Client: My target is bacterial ribulose-phosphate 3-epimerase: MCADLSQLGKEIRRLEKGGCDLFHFDIMDGHFVPNLTFGPPVVASLRDKTNLPFDIHLMIENPENYLSQFIKAGGDIISLPVESCLHLNRAVSLIKDAGVKASVALSPATPLSSIEYILEDLDMVLLMTVNPGFVGQSFIPQVLPKIKRLREMLREKNLSLDIEVDGNINKRTAPAVISAGANILVGGTSSIFKSKRTGVEELRSQWELIPNTYHLTPKMSQEPRAKRLYRA

The starting minibinder has 88 residues: SGSEEEIQEELFEMVDEMYEEMIEEIEEEAEEGDLDEEDVEDAKEFARRLYLHMRQTVRNGGFDNALTVLLMIKNGRLRIVINIFIFR

This is the structural model for those sequences.
């Protein structure tokens, strides 16, 4: 891992020039999930390679015990797994008090009622569309109505949080999650979108870097129609 | 009612415009050489599937959800994020 950090830093800078918006880091401890990745030192070593936000997805037990380390490492958004965070309100407060954006992550079976009373304190919600920490999984379509319901709940409460989805997001699944109300999509494949600057045909065999994205910003004039459809 | 029919019709028009602009942008990227033929086909299929999902939402009476999604796309709030994953 550490021997190739300079190459990862170069790839991060290349992807930033290609128009990437955020970098998402999967932090796995081998206990909450049956895989192990990396921790704060790797995140810290990459912080100076880009000005883009670092999106830290904690898949660890007792995540409260590691927040200061990931904040110091340069995390800009920290997603807490609801299922392993015993004192969720306290953990969210610690993140927000540090000036970092707070998020919670829900496994596919975890209901939205588990976060009903913390929504007003969050900047983002991550809805997993596969089970966290396992490889080769198929998209779980039962999460689609959960995405839709969350966006409805946010509208009812007059909240404007981002909804992030992660887990087999590609050209076949992205239209469905977008139309359901998700607006931050983790992953993807070059077959959905291709960076203008990606011509790299082979990366090191140990790394899968998904090239950047075609940004969907329609030029249509919607302001007058939107105001007519919504009441002040 | 008549007001709901008017809202539905306006939302259909907004969805149609979104689709037309997405296709136009994809074709502009192809002319600039930023997308190869396979990527153009994939991007157009993505746009078509999103279009169909959005029209179905409007047809089913999900007016608030459809408008929310259209505005998020228009305002550039739709982002695709790169997952950093290292095997060793």
């Amino acid at each position: 891992m550490c021997a190739d950090l300079s190459q990862l830093g170069k790839e991060i800078r290349r992807l930033e020039k290609g128009g990437c918006d955020l970098f998402h880091f999967d932090i796995m401890d081998g206990h909450f999930v049956p895989n192990l990745t990396f921790g704060p030192p790797v995140v810290a070593s990459l912080r100076d390679k880009t000005n883009l936000p670092f999106d830290i997805h904690l898949m660890i037990e007792n995540p409260e015990n590691y927040l200061s380390q990931f904040i110091k490492a340069g995390g800009d958004i920290i997603s807490l797994p609801v299922e392993s965070c015993l004192h969720l309100n306290r953990a969210v407060s610690l993140i927000k008090d540090a000036g970092v954006k707070a998020s919670v992550a829900l496994s596919p079976a975890t209901p939205l009622s588990s976060i009903e009373y913390i929504l007003e304190d969050l900047d983002m919600v991550l809805l997993m569309t596969v089970n966290p920490g396992f490889v080769g999984q198929s998209f779980i379509p039962q999460v689609l109505p959960k995405i839709k319901r969350l966006r409805e709940m946010l509208r009812e409460k007059n909240l404007s949080l981002d909804i992030e989805v992660d887990g087999n997001i590609n050209k076949r699944t992205a239209p469905a999650v977008i139309s359901a109300g998700a607006n931050i999509l983790v992953g993807g494949t070059s077959s959905i979108f291709k960076s203008k600057r990606t011509g790299v045909e082979e990366l090191r065999s140990q790394w899968e870097l998904i090239p950047n994205t075609y940004h969907l910003t329609p030029k249509m004039s919607q302001e007058p129609r939107a105001k007519r459809l919504y009441r002040a | 009612s008549g007001s709901e029919e008017e809202i539905q019709e306006e939302l259909f028009e907004m969805v149609d415009e979104m689709y037309e602009e997405m296709i136009e942008e994809i074709e502009e990227e192809a002319e600039e050489g930023d997308l190869d033929e396979e990527d153009v086909e994939d991007a157009k299929e993505f746009a078509r599937r999103l279009y169909l999902h959005m029209r179905q939402t409007v047809r089913n009476g999900g007016f608030d959800n459809a408008l929310t999604v259209l505005l998020m796309i228009k305002n550039g709030r739709l982002r695709i994020v790169i997952n950093i994953f290292i095997f060793r």

How does it sit?

Consultant: Binder residues 79 to 84 run along the target's sheet, pairing backbones with target H24, N183, L185 and G187. Binder helices 2 and 3 cover target P175, I178 and S179, while helix 1 meets target R225 and L229. All structures and binding effects here are computed, not measured, and may be mistaken.

Client: What does N65H/L78V do?

Consultant: It is predicted to strengthen binding and becomes the parent, the design we edit next. In helix 3, binder N65 hydrogen-bonds to target E152 and R155. Histidine instead lies against target K148, R151 and A180 and hydrogen-bonds to the backbone of target S179 and A180. Binder V78 retains leucine's contacts with target I178 and N183. The ring may fit better, but the pose shifts and neither edit is isolated.

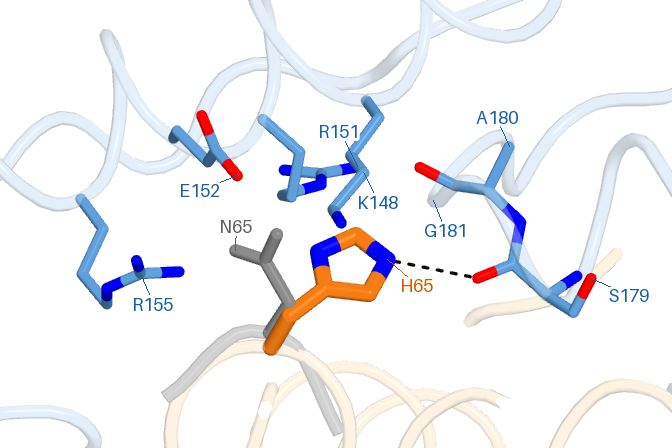
N65H near target K148, R151, S179 and A180, with the old side chain gray, the new one orange and target residues blue. Each close-up shows one of several predicted models, with close polar atoms joined by dashes; the description keeps to bonds found in a majority of the models.

Client: And L70M/M72V?

Consultant: This mutant underperforms badly in silico, with no reliable pose. In the parent's helix 3, L70 has no lasting contact, while M72 rests on target G181 and N183. Valine is shorter and less suited to helices, which may matter, though either edit could be responsible.

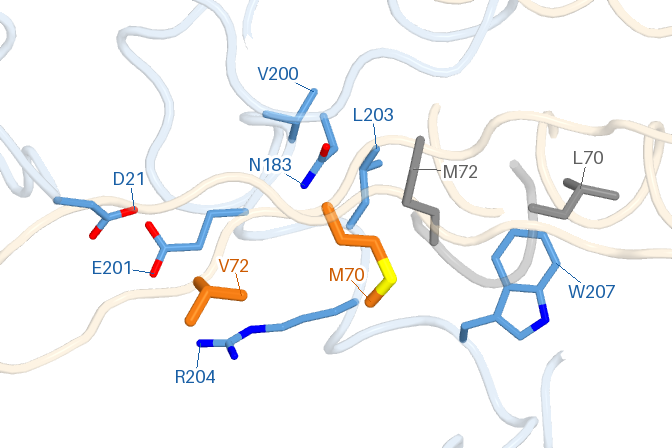
L70M/M72V laid onto the parent's pose, near target D21, N183, V200 and W207.

Client: What about E25A/I73F?

Consultant: It is predicted to weaken binding greatly. Binder I73 sits against target I178, whereas phenylalanine only grazes target I178, Y214 and T217 in a shifted pose, perhaps because the ring fits poorly. Binder position 25, in helix 1, goes from no stable contact to brushing target L216.

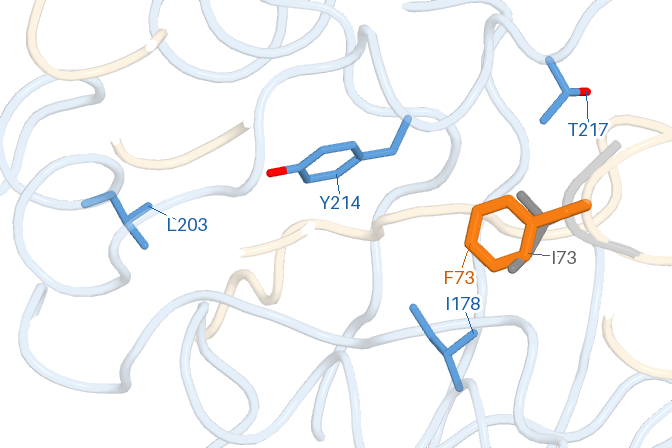
I73F near target I178, Y214 and T217.

Client: How does M72L/K74D fare?

Consultant: It underperforms severely in silico, and no dependable pose emerges. Binder M72's fit against target G181 and N183 may need an unbranched chain. However, K74D also reverses a charge in helix 3, at a position without a persistent contact, so the cause is open.

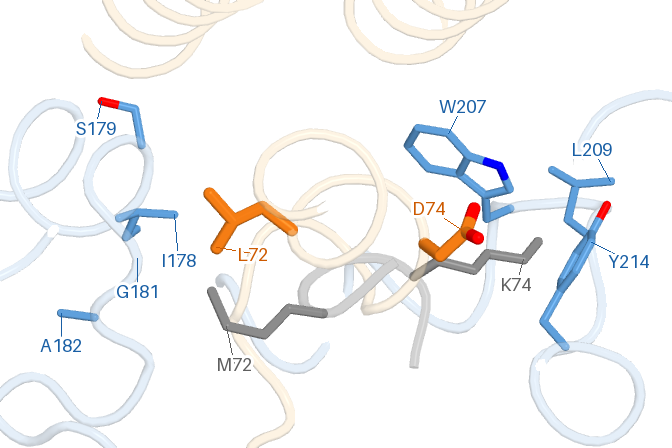
M72L/K74D laid onto the parent's pose, near target G181, A182, W207 and Y214.

Client: And E32D/K74P?

Consultant: Binding is predicted to weaken sharply. Binder position 32 stays unengaged. Proline at 74 gains contacts with target L216 and T217, but the pose moves and binder R77 loses its salt bridge to target D162. Proline lacks the backbone hydrogen a helix needs, so it may distort helix 3.

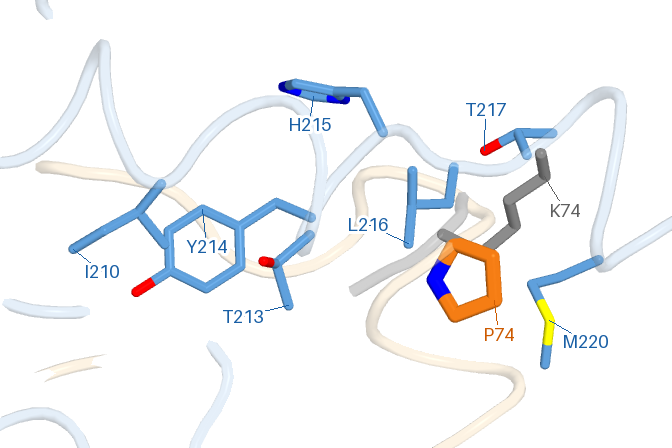
K74P near target Y214, L216 and T217.

Client: What happens with M54R/V81A?

Consultant: The pair underperforms heavily in silico. In helix 2, binder M54 rests on target S179, which arginine hardly reaches. On the strand, binder A81 keeps its backbone pairing but loses target I184. The pose shifts, and binder F46 leaves target A174 and I178. A new charge may unsettle helix 2, but this mutant cannot separate the edits.

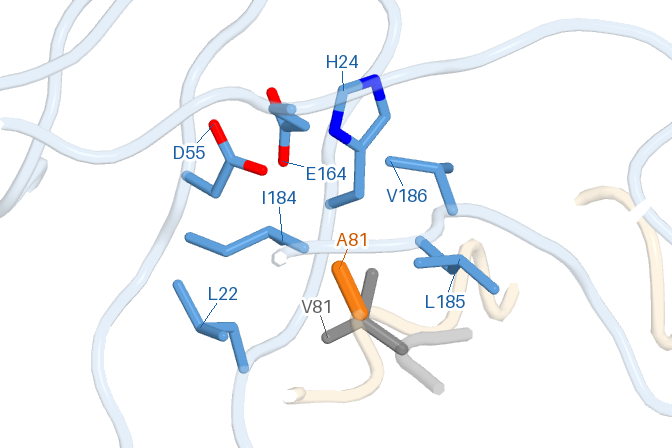
V81A near target L22, I184 and V186.

Client: What about V78T alone?

Consultant: It is predicted to weaken binding substantially. Binder V78, in the loop before the strand, touches target I178 and N183, while threonine meets target W207 in an altered pose. The two side chains are nearly the same shape, so the hydroxyl probably costs more to bury than the methyl it replaces.

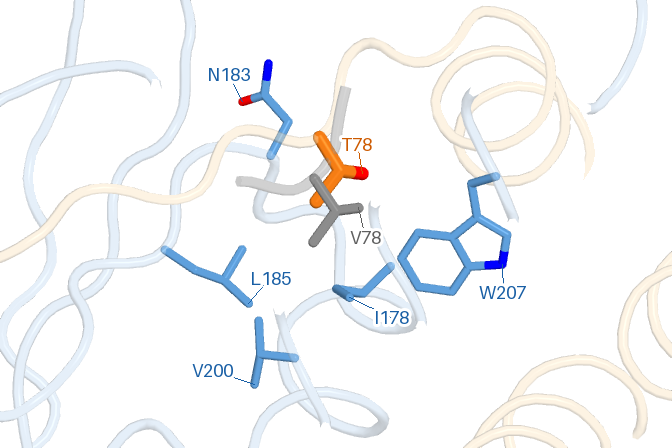
V78T near target I178, N183 and W207.

Client: And E17Y/F46W?

Consultant: In silico, it underperforms by a wide margin. Binder E17 in helix 1 loses its salt bridge to target R225, and tyrosine finds no replacement. Binder F46 in helix 2 covers target A174, P175 and I178, whereas tryptophan lies against target K171 and Q206 as the pose changes. The lost charge pair, the bulkier ring or both could be responsible.

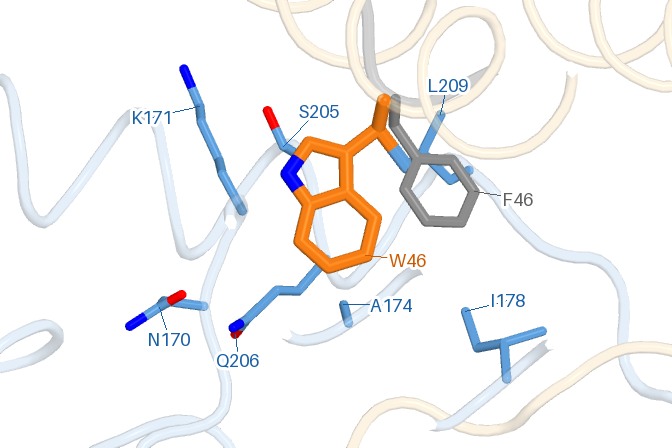
F46W, with the parent laid onto the new pose, near target K171, A174, I178 and Q206.

Client: What does E21F do?

Consultant: It is predicted to weaken binding. Neither side chain at this binder helix 1 position holds a target contact. The pose moves, but the contacts don't explain the loss.

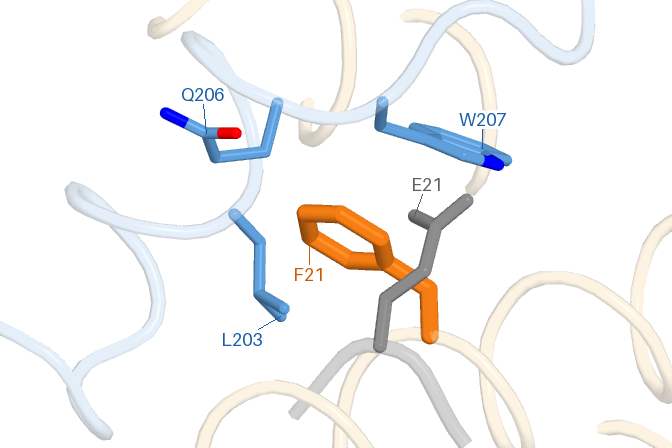
E21F near target L203, Q206 and W207.

Client: And E28W?

Consultant: It performs about level with the parent in silico and isn't kept. Neither glutamate nor tryptophan here in helix 1 engages the target, and the shifted pose trades contacts elsewhere.

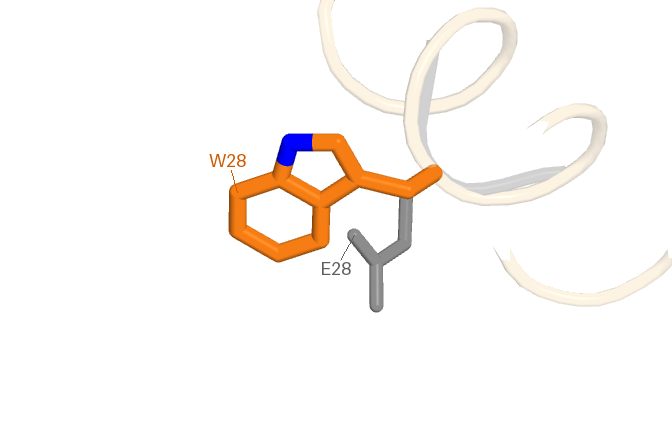
E28W, with the parent laid onto the new pose and no target residue close enough to draw.

Client: How about N83D?

Consultant: This mutant outperforms the parent in silico and replaces it. Binder N83, on the strand, hydrogen-bonds to target D26 and touches target V186. Aspartate keeps the V186 contact and adds a backbone hydrogen bond with target G187 as the pose shifts. It also sits near target D26 and D166, which should repel it. Better strand pairing may outweigh that, but the charge itself offers no explanation.

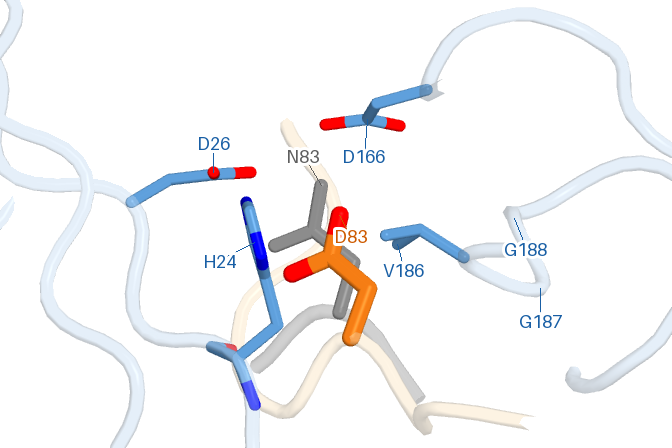
N83D near target D26, D166, V186 and G187.

Client: And G33Q/V81A?

Consultant: It is predicted to strengthen binding, so both edits carry forward. Binder A81 again gives up target I184 but keeps target L22 and V186 and its backbone bonds. Binder I80 gains backbone pairing with target L22. Position 33 has no stable contact either way, though glutamine may steady helix 1 better than glycine. Neither edit earns sole credit. Alanine's tolerance here casts suspicion on M54R earlier, although the parent differs.

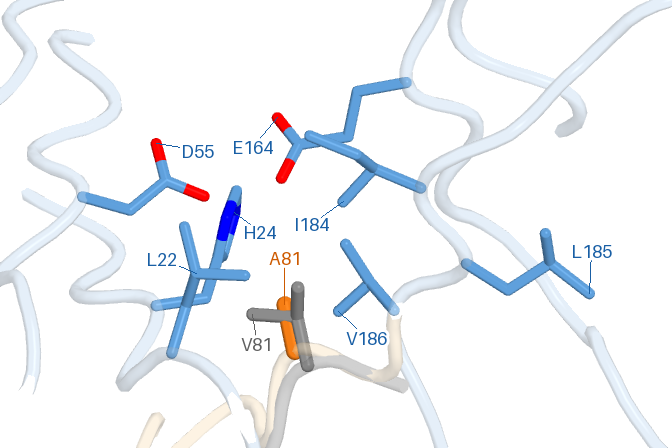
V81A near target L22, H24, I184 and V186.

Client: What about F46A/I84V?

Consultant: Predicted binding hardly changes, and the parent stays. Binder F46 now covers target A174, P175, I178, W207 and I210, while alanine only skims target K171 and P175. Just past the strand, binder V84 preserves isoleucine's contacts with target I12, F23 and F25. New contacts in the shifted pose, such as binder L50 on target P175, may offset the missing ring.

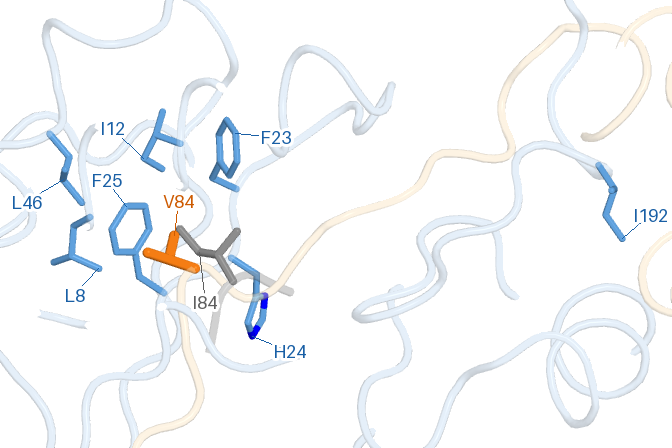
I84V near target I12, F23 and F25.

Client: And H65S/A81I?

Consultant: It underperforms in silico. Serine at binder 65 loses histidine's packing and its hydrogen bonds to target S179 and A180, only brushing target R155. Binder I81 adds target H24 and I184, yet binder I80 loses backbone pairing with target D21. Losing the histidine or crowding the strand could each explain it.

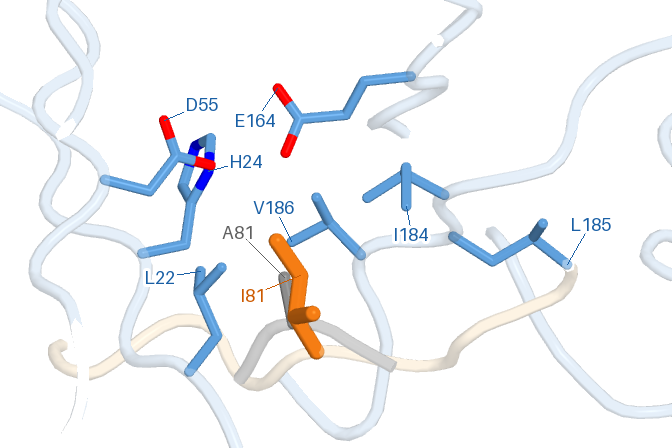
A81I near target L22, H24, I184 and V186.

Client: How does G2R/R79Q do?

Consultant: It roughly matches the parent in silico and isn't adopted. Binder position 2 stays unengaged. Glutamine at binder 79 keeps arginine's contacts with target D21 and L22 and its backbone bonds to target N183 and L185, suggesting that pairing matters more here than charge.

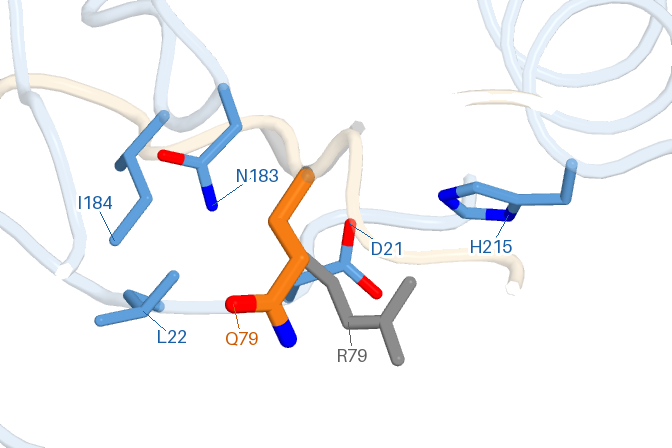
R79Q near target D21, L22 and N183.

Client: And D42P/I84K?

Consultant: Binding is predicted to stay about the same, so the parent stands. In helix 2, proline still touches target K171 but loses binder D42's salt bridge to it and hydrogen bond to target Q206. Lysine at binder 84 drops target I12, F23 and F25 and the pairing with target H24. New salt bridges, including binder D39 with target R197, may compensate.

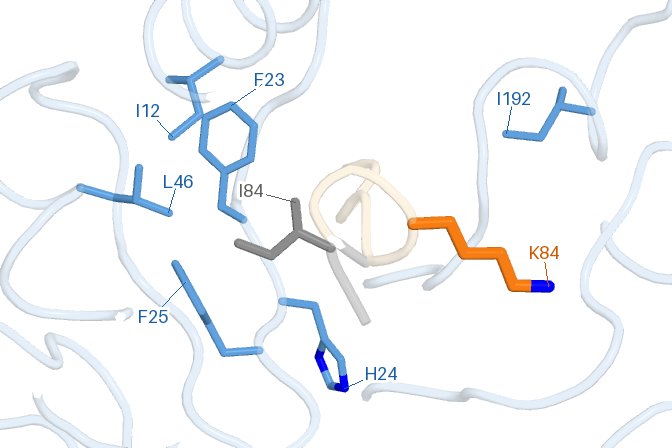
I84K near target I12, F23, H24 and F25.

Client: What about I82L?

Consultant: It ties with the parent in silico and isn't retained. Leucine keeps this strand position's contacts with target L15 and C20 and its backbone pairing, exchanging target V200 for F23 and T189. This largely nonpolar site seems to accept either shape.

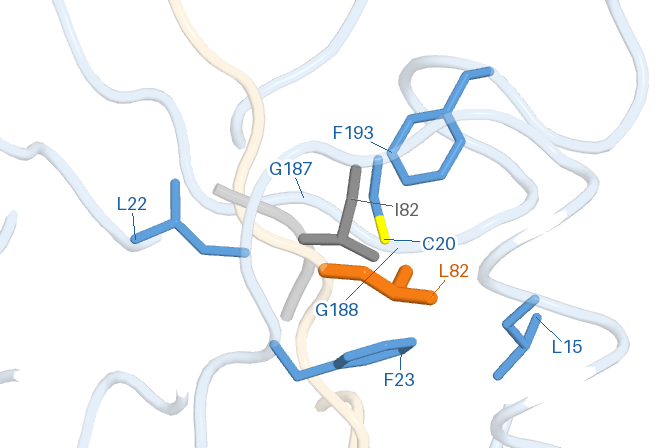
I82L near target L15, C20 and F23.

Client: And L50E/I82M?

Consultant: It is predicted to weaken binding drastically, leaving no trustworthy pose. In the parent, binder L50 lies against target I178 and S179, where burying glutamate would probably be costly. Methionine keeps binder 82 nonpolar beside target L15 and C20, making it the less obvious suspect, though it isn't isolated.

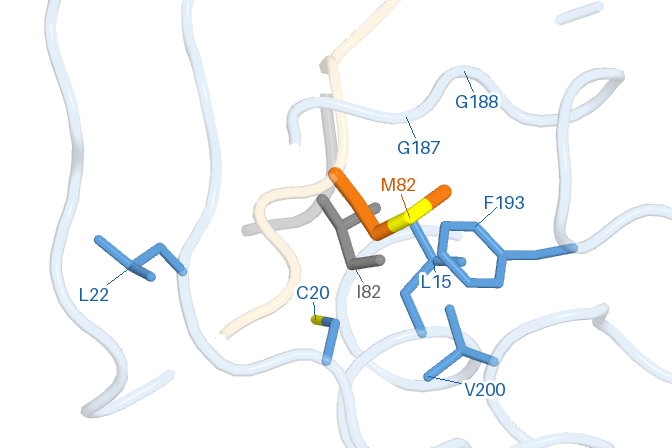
I82M near target L15, C20 and V200.

Client: Which design is best overall?

Consultant: The one carrying G33Q/N65H/L78V/V81A/N83D. It far outperforms the start in silico, with a confidently predicted interface.

Its sequence is: SGSEEEIQEELFEMVDEMYEEMIEEIEEEAEEQDLDEEDVEDAKEFARRLYLHMRQTVRNGGFDHALTVLLMIKNGRVRIAIDIFIFR

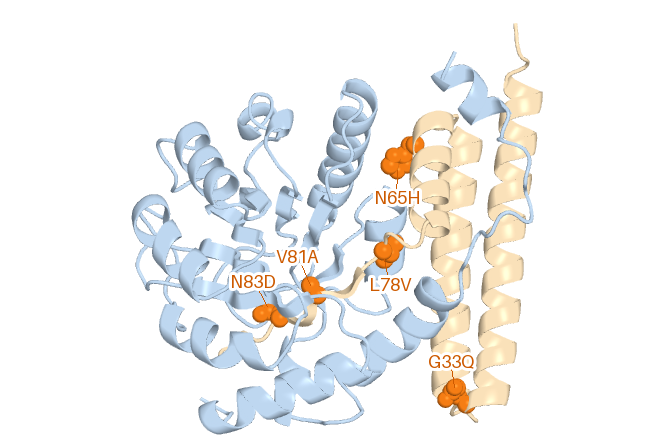
The final complex, with the target pale blue, the binder pale orange and side chains that differ from the start as orange spheres.

Client: So what does this target want from a binder?

Consultant: The predictions favor a strand at binder 79 to 83 that pairs its backbone with the target's sheet. Along it, 79 accepts arginine or glutamine, 81 can be as small as alanine, 82 takes isoleucine or leucine, and 83 does better with aspartate than asparagine despite its acidic neighbors.

They also favor nonpolar cover over target I178 to N183, with valine at binder 78 the clearest case. Paired edits suggest keeping binder L50, M54, M72 and I73, with H65 reaching the backbone of target S179 and A180. Binder 42, 46 and 84 appear more forgiving than their contacts imply.

The predictions argue against threonine at binder 78 and phenylalanine at 21. Less certainly, they disfavor charges at 50 or 54, larger rings at 46 or 73, and proline or aspartate at 74.